Reshaping an antibody against a GNAT acetyltransferase

The target was a GNAT family N-acetyltransferase from the Terrabacteria group: MISRFLADESYWAEGRPRDLVERSIANSLNLGLYEDDRQLGFARVVTDRATFAWICDVLILSEARGKGLGTWLMECVIDHPDLHGLRRFMLVTRDAHEVYRRVGFTELPYPSRIMVRQDRSTSG

The starting binder was an antibody Fv: VH: EVQLQQSGTVLARPGASVKMSCEASGYTFTVQYFHWVKQRPGQGLEWIGAIRLRSGITSYIQKFKGKAKLTAVTSTTSVYMELSSLTNEDSAVYYCTLQDYVEEQIYWGQGTLVTVSA VL: EIVLTQSPVTLSVTPGDSVSLSCRASRDDMLPVHWFQQTSHESPRLLIKYNNKRNSGIPSRFSGSGSGTDFTLSINSVETEDFGMYFCQQSGLRTATFGGGTKLEIK

Folding the sequences together gives this model.
């Protein structure tokens, strides 16, 4: 189910191979957002479950957007038992800052302390 | 506009317990922690602990573990602090506070005065 | 446990003086500092948030600076309504720490 969801909404548009998607899910903590038995959203968290979490792939189906579900999904992530007591949650967002602020994220207080080694996406 | 309304003055005897409340109004529901702060007369601010409204998850400074108990009721947007085994050292004003990361504000209740006397 | 140390404990000045109040954290947790004023028996008032951002309605004579472990609140040309207590605070989501406070009093 999750692989089909990701390929249809986010990763299929970017051209990611299915085996790459499956490996990322297998090595992450995953949360699905459901209405009855229909999945409306998905969040993937890369974490050691002890010190740090990186919030990846936060997705809401296009027909389910605008209903506060992104915020609710993030509430479920930060309340997940395996993520209790982590010192730091991090993410990258282009235009959903307010959603994440509602769950306690802020911009970096010291941006120069965070470095990135960046390459292109694998779409193609 | 966000307001934190705290319960009124409490007079108590040593050994008793007291429960005080903090009710938020004008608040857009978000995932946030309500904090409790102690201030004895003429003294500074001392953090007690925090509770997340929807989940009830709590955090306490070690000094107040077993002394303070935080609870929450989501339907009324209210949090409560119970102090047990009161002594004269517990006589203080107790504030609830709430940090709003969207509006970048920190709201304070008006305080609850607790007086413990024999 | 993190400690915020404020200095001086008391600062006696004449209206019109400019002053700096210090707040030092015992370690660098990559958290910002907020500054509060308490001039009466009422709740503290937020002055400066996130190290250097003035809260709405706060006069421009108040400013904040600093990073890491050393933070400063500056008051240019102190006015009579400025006398009182000043506290710094650092907080994560579910924890907070206050400094011991600085009393600003008239000389």
């Amino acid at each position: 189910m999750i692989s089909r969801f990701l390929a249809d909404e986010s990763y299929w548009a970017e051209g990611r191979p299915r085996d790459l998607v499956e490996r990322s899910i297998a090595n992450s903590l995953n949360l699905g957002l459901y209405e009855d038995d229909r999945q409306l959203g998905f969040a993937r968290v890369v974490t050691d479950r002890a010190t740090f979490a990186w919030i990846c792939d936060v997705l809401i189906l296009s027909e389910a957007r605008g209903k506060g579900l992104g915020t609710w999904l993030m509430e479920c992530v930060i309340d997940h038992p395996d993520l209790h007591g982590l010192r730091r949650f991090m993410l990258v967002t282009r235009d959903a800052h307010e959603v994440y602020r509602r769950v306690g994220f802020t911009e970096l207080p010291y941006p120069s302390r965070i470095m990135v080694r960046q390459d292109r996406s694998t779409s193609g | 506009e966000v307001q934190l309304q705290q319960s009124g003055t409490v007079l108590a005897r040593p050994g008793a317990s007291v429960k005080m409340s903090c009710e938020a109004s004008g608040y857009t529901f978000t995932v946030q922690y309500f904090h409790w702060v102690k201030q004895r007369p003429g003294q500074g601010l001392e953090w007690i602990g925090a509770i997340r409204l929807r989940s009830g998850i709590t955090s306490y400074i070690q000094k107040f573990k077993g002394k303070a108990k935080l609870t929450a009721v989501t339907s009324t947007t209210s949090v409560y602090m119970e102090l047990s085994s009161l002594t004269n050292e517990d006589s203080a004003v107790y504030y609830c506070t709430l940090q709003d990361y969207v509006e970048e504000q920190i709201y304070w209740g008006q305080g609850t005065l607790v007086t413990v006397s024999a | 446990e993190i400690v915020l140390t404020q200095s001086p404990v008391t600062l006696s000045v004449t209206p019109g003086d400019s002053v700096s109040l210090s707040c030092r954290a015992s370690r660098d947790d990559m958290l910002p500092v907020h500054w509060f004023q308490q001039t009466s028996h009422e709740s503290p008032r937020l002055l400066i948030k996130y190290n250097n951002k003035r809260n709405s309605g706060i006069p421009s004579r108040f400013s904040g600076s600093g990073s890491g472990t050393d933070f400063t609140l500056s008051i240019n040309s102190v006015e009579t309504e400025d006398f009182g207590m000043y506290f710094c605070q650092q907080s994560g989501l579910r924890t907070a720490t206050f400094g011991g406070g600085t009393k600003l009093e008239i000389k």

Numbering is sequential along each chain. Antibody residues are labelled heavy or light, and all others are the target's. The heavy chain met acidic Glu75 and Asp79 on a helix, plus the surface around Gly104. The light chain faced basic Arg87 and Arg113, along with Tyr110. Nothing was measured here, as both structures and outcomes were computed.

The first variant combined light Asp29→Glu and light Arg94→Trp. The aspartate had formed a salt bridge with Arg87, while the arginine grazed His84 and Gly85. Predicted affinity came out ahead of the start, and both replacements were kept. The glutamate only brushed Arg87 and the tryptophan found no lasting partner, but light Leu31 gained a backbone hydrogen bond to Tyr110. Shedding positive charge near a basic patch may have helped.

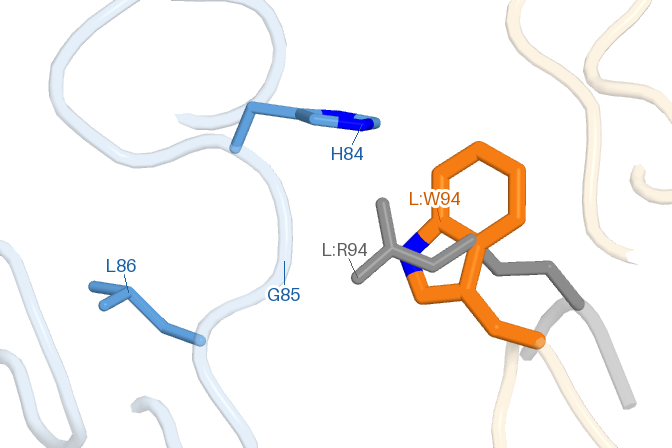
Light Arg94→Trp near His84 and Gly85, with the old side chain gray, the new one orange and target residues blue. These views use one predicted model apiece and draw its polar contacts as dashes; a bond that most other predictions lack is treated as absent in the text.

Next came heavy Val31→Ile and heavy Val102→Ile. The first valine had touched Arg102 and Val103, the second Glu98, Arg101 and Arg102. Binding was predicted to be maintained, and neither was adopted. Heavy Ile102 kept the same neighbours while heavy Ile31 lost its own, a loss perhaps offset by new bonds from heavy Gln32 and heavy Arg52 to Glu75.

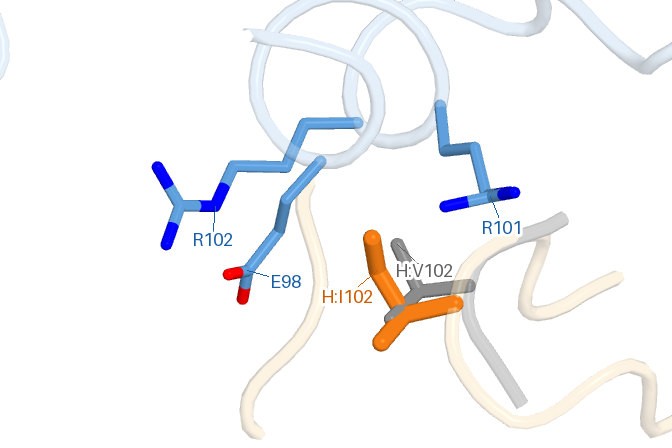
Heavy Val102→Ile beside Glu98, Arg101 and Arg102.

Heavy Val31→Ser revisited the valine on Val103, while light Asp28→Trp replaced a salt bridge partner of Arg113. Modelled binding held, leaving the best design so far unchanged. The serine hydrogen-bonded to Glu75 and the tryptophan lay against Arg113, possibly compensating for the missing charge pair.

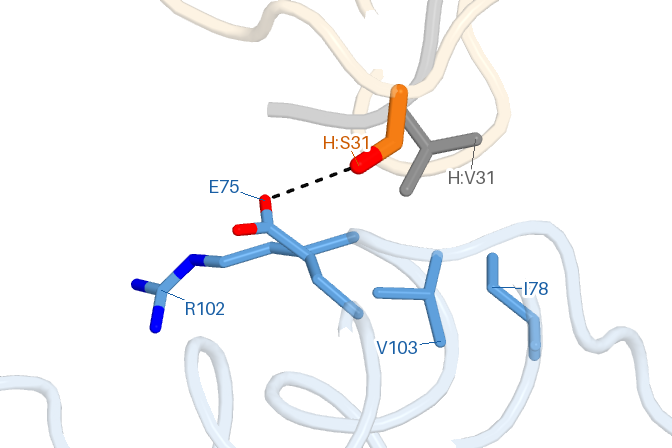
Heavy Val31→Ser among Glu75, Ile78, Arg102 and Val103.

Heavy Thr30→Ile, heavy Arg52→Lys, light Pro32→Val and light Leu93→Glu arrived together. The arginine had paired with Asp79 and the proline rested on Pro109; the others made glancing contacts. The expected effect was weaker binding. No reliable pose emerged to explain it, though lysine may be a poor stand-in for arginine's broad charged tip.

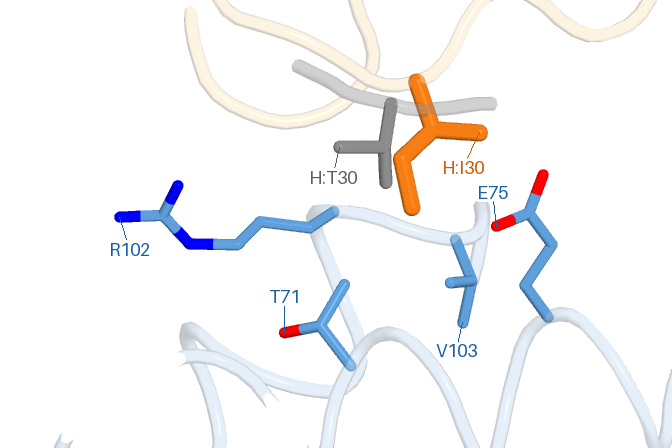
Heavy Thr30→Ile near Thr71, Glu75 and Arg102.

Heavy Tyr101→Asp and light Leu31→Asp replaced a ring lying on Gly104 and Thr106 and a residue with a backbone hydrogen bond to Tyr110. Computed affinity came out far behind the best design so far. The complex could not be modelled with confidence, but burying two new charges would plausibly be costly.

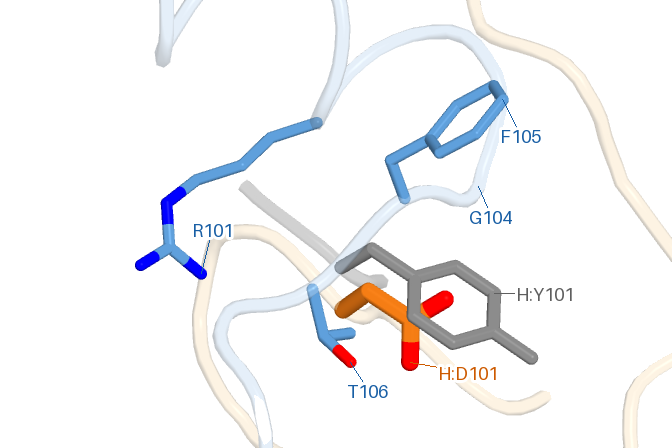
Heavy Tyr101→Asp beside Gly104, Phe105 and Thr106.

Heavy Ser55→Asp changed a residue skimming Asp79, and light Leu31→Gly returned to the Tyr110 contact. With both applied, predicted binding was sharply reduced. The pose was uncertain. The aspartate may have repelled Asp79, or glycine may have loosened the light loop.

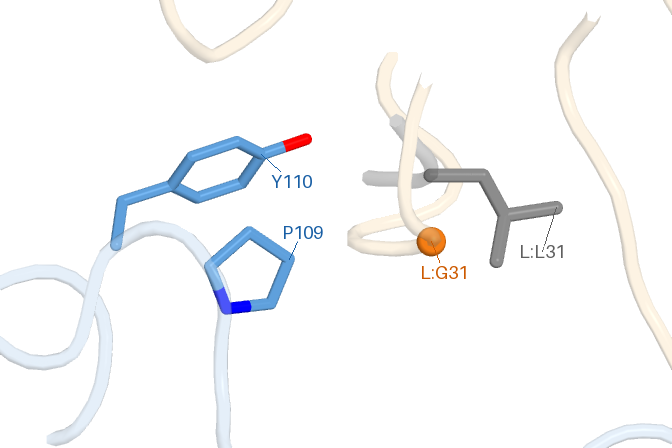
Light Leu31→Gly next to Pro109 and Tyr110.

Another variant carried heavy Thr30→Arg, light Asp28→Tyr, light Pro32→Asp and light Tyr50→Phe. The old aspartate and proline had engaged Arg113 and Pro109 respectively, while the other two hardly reached the target. Modelled binding worsened greatly, with no dependable structure to inspect. Losing the Arg113 salt bridge had been tolerated earlier, so the new charges are reasonable suspects.

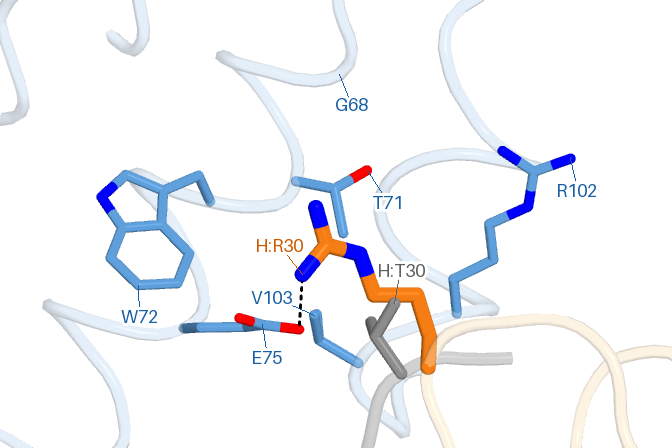
Heavy Thr30→Arg near Thr71, Trp72, Glu75 and Arg102.

Heavy Tyr101→Ile and light Met30→Gln altered the ring on Gly104 and the methionine against Arg113. The predicted effect was much weaker binding. The antibody's placement was unclear, but branched isoleucine may fit poorly where a flat ring lay, and glutamine is more polar than methionine.

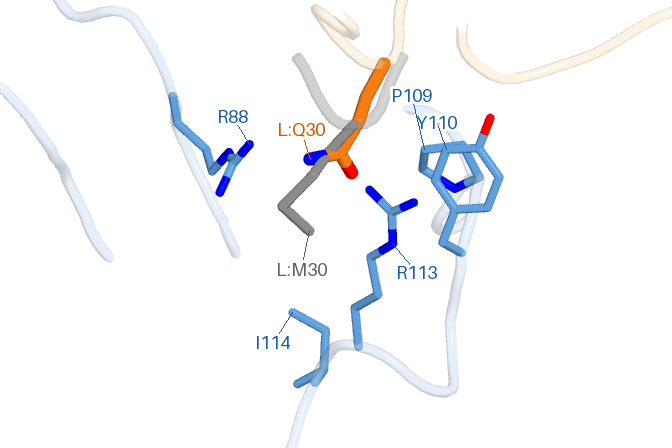
Light Met30→Gln among Arg88, Tyr110, Arg113 and Ile114.

Heavy Arg52→Phe and heavy Tyr101→Trp changed the partners of Asp79 and Gly104. Predicted affinity came out behind, without a trustworthy pose. Phenylalanine cannot form a salt bridge, and tryptophan may have been too bulky.

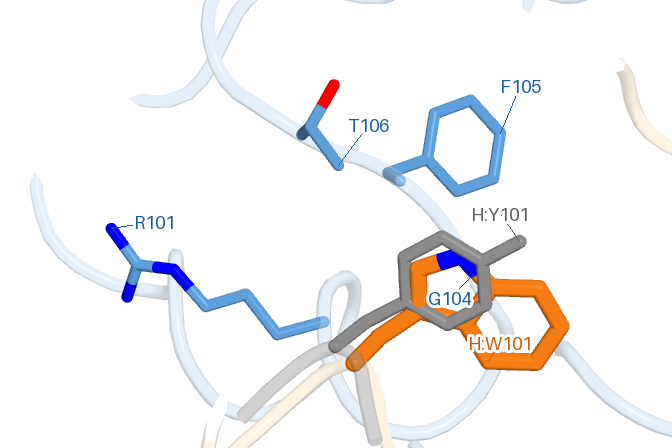
Heavy Tyr101→Trp beside Arg101, Gly104 and Thr106.

Light Met30→Val and light Pro32→Met replaced residues resting on Arg113 and Pro109. With these applied, computed binding was reduced. Both new side chains met Pro109, and heavy Tyr101 lost Thr106. The shorter valine's failure to reach Arg113 may have contributed.

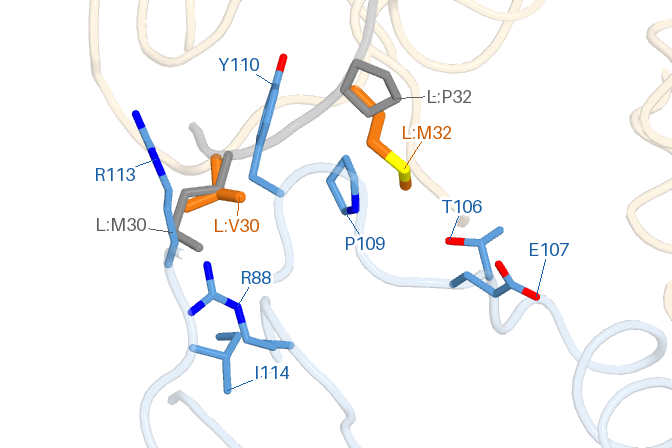
Light Met30→Val and light Pro32→Met around Pro109, Tyr110 and Arg113.

Heavy Thr28→Ser and heavy Phe29→Ile sat in the first heavy loop, where the threonine had no regular partner and the phenylalanine grazed Arg102. Predicted binding held, and neither was retained. Neither new residue made a stable contact, suggesting that these positions contributed little directly.

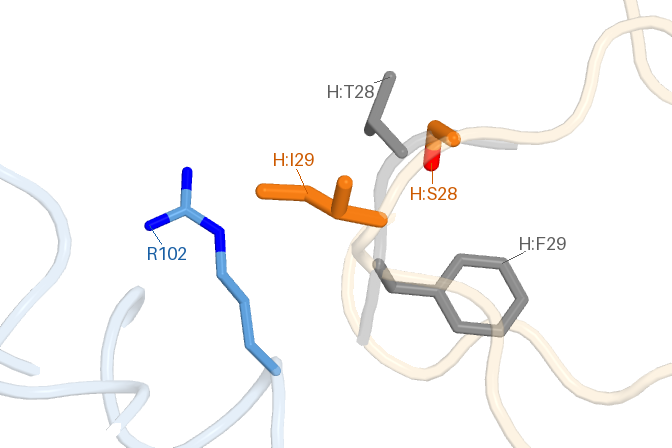
Heavy Thr28→Ser and heavy Phe29→Ile with Arg102.

Heavy Tyr33→Phe and heavy Gln99→Arg changed two residues without persistent target contacts. The expected effect was stronger binding, and both were carried forward. The phenylalanine just reached Ile78, and the arginine found no partner. Elsewhere, heavy Val31 met Glu75, heavy Arg52 added a salt bridge to it, and heavy Ile57 settled against Asp79, although heavy Tyr101 lost Thr106. The benefit may have been indirect, through better seating on the acidic helix.

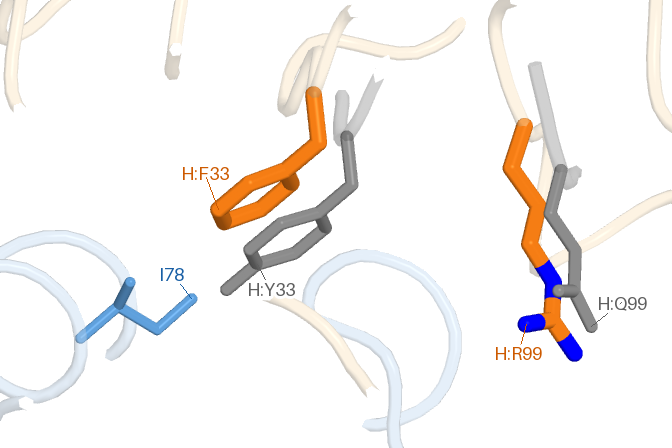
Heavy Tyr33→Phe and heavy Gln99→Arg with Ile78.

The next variant combined heavy Phe33→Tyr, heavy Tyr101→Phe, heavy Ile106→Ala and light Asn51→Leu. The old residues had, respectively, brushed Ile78, covered Gly104, lacked a steady partner and skimmed Tyr110. Modelled affinity came out behind the best design so far. Both rings kept their contacts, but light Ser67 and light Gly68 let go of Tyr110, and light Leu93 left Ile78. A looser light chain could account for the decline.

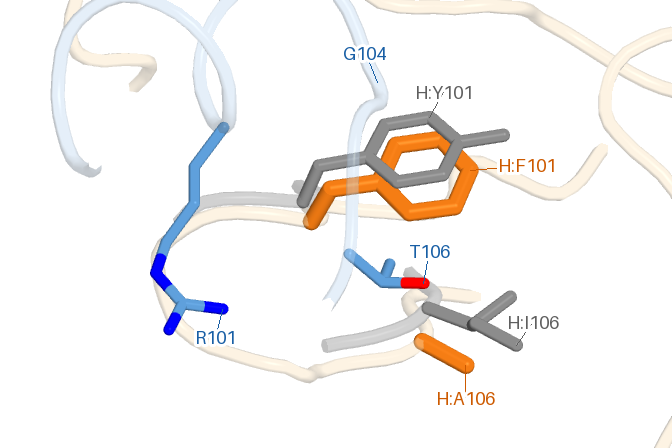
Heavy Tyr101→Phe and heavy Ile106→Ala with Arg101, Gly104 and Thr106.

Heavy Val31→Thr and light Pro32→Val replaced a valine touching Glu75, Arg102 and Val103 and the proline on Pro109. Predicted binding improved, and both were kept. The threonine hydrogen-bonded to Glu75, the new valine stayed on Pro109, light Glu29 leaned on Arg87, and light Met30 gained Arg88 and Ile114. Threonine adds a hydroxyl to a valine-like shape, but serine had also bonded to Glu75 without a net gain, so the light loop's closer fit may have mattered too.

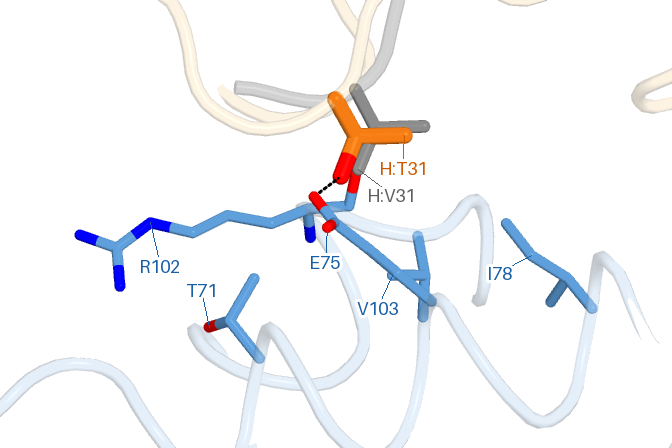
Heavy Val31→Thr among Glu75, Ile78, Arg102 and Val103.

Heavy Ile57→Val, heavy Tyr101→Phe, heavy Ile106→Phe and light Ala96→Leu followed. The first two positions had touched Asp79 and Gly104, and the others had no consistent contact. The computed effect was stronger binding, and all four were adopted. The new residues kept that pattern, while heavy Val102 and light Glu29 lost packing against Arg101 and Arg87. These contacts do not explain the gain.

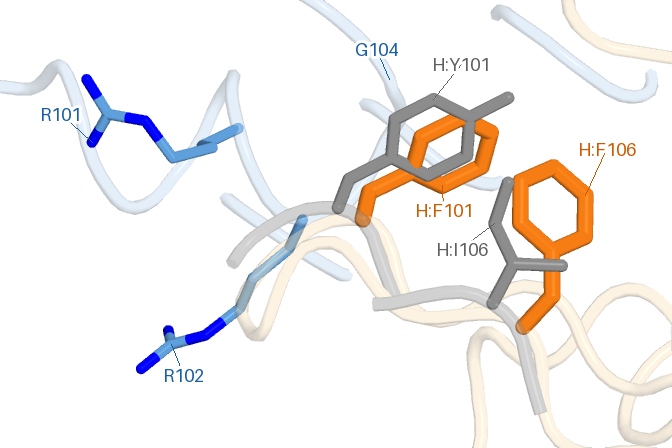
Heavy Tyr101→Phe and heavy Ile106→Phe with Arg101, Arg102 and Gly104.

Heavy Thr31→Ala and heavy Arg52→Asn came with light Glu29→Asp and light Thr95→Pro. Heavy Thr31 had hydrogen-bonded to Glu75, the arginine bridged Glu75 and Asp79, the glutamate held Arg87 and Arg88, and light Thr95 had no firm contact. Predicted affinity came out far behind. Alanine lost the hydrogen bond, asparagine merely grazed Asp79, and heavy Phe33, heavy Ser55 and heavy Val57 lost their helix contacts. That probably outweighed new salt bridges from light Asp29 to Arg88 and heavy Arg54 to Asp79.

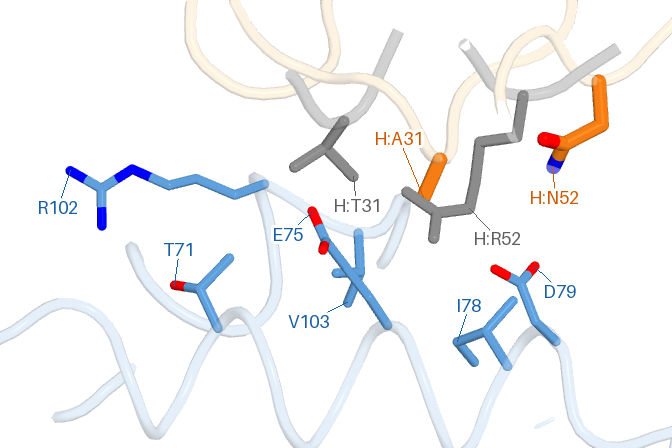
Heavy Thr31→Ala and heavy Arg52→Asn near Glu75, Ile78 and Asp79.

The best design overall was the variant that added heavy Val57, heavy Phe101, heavy Phe106 and light Leu96 to the replacements kept earlier. Its interface was confidently modelled, and it was predicted to bind far better than the start: VH: EVQLQQSGTVLARPGASVKMSCEASGYTFTTQFFHWVKQRPGQGLEWIGAIRLRSGVTSYIQKFKGKAKLTAVTSTTSVYMELSSLTNEDSAVYYCTLRDFVEEQFYWGQGTLVTVSA VL: EIVLTQSPVTLSVTPGDSVSLSCRASRDEMLVVHWFQQTSHESPRLLIKYNNKRNSGIPSRFSGSGSGTDFTLSINSVETEDFGMYFCQQSGLWTLTFGGGTKLEIK

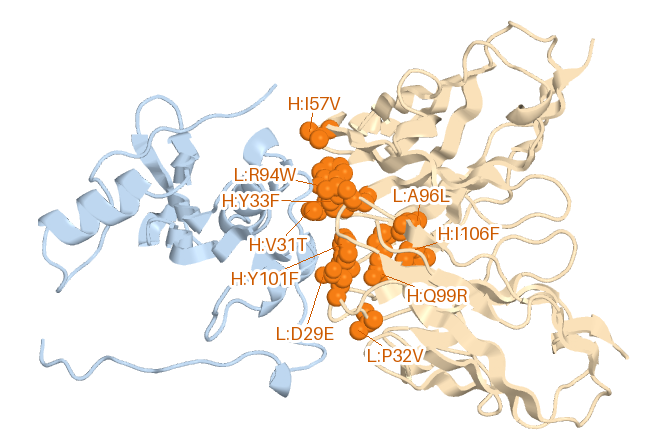
The final complex, with the target pale blue, the binder pale orange and side chains that differ from the start as orange spheres.

Against this target, the predictions favored positive charges and hydrogen bond donors along the acidic helix: heavy Arg52 across Glu75 and Asp79, heavy Arg54 and heavy Thr31 at Glu75, and heavy Ser55 at Asp79. Nonpolar heavy Phe33 and light Leu93 covered Ile78, and Gly104 suited phenylalanine or tyrosine at heavy 101. On the basic side, light Asp28 and light Glu29 paired with Arg113 and Arg87, long light Met30 reached Ile114, light Val32 met Pro109, and light Trp94 lay on His84. Light Leu31, light Asn51 and light Gly68 held Tyr110 through hydrogen bonds.

The predictions disfavored variants that replaced heavy Arg52, light Met30 or light Leu31, or put aspartate, isoleucine or tryptophan at heavy 101. Because replacements always came in groups, each of these preferences remains an inference.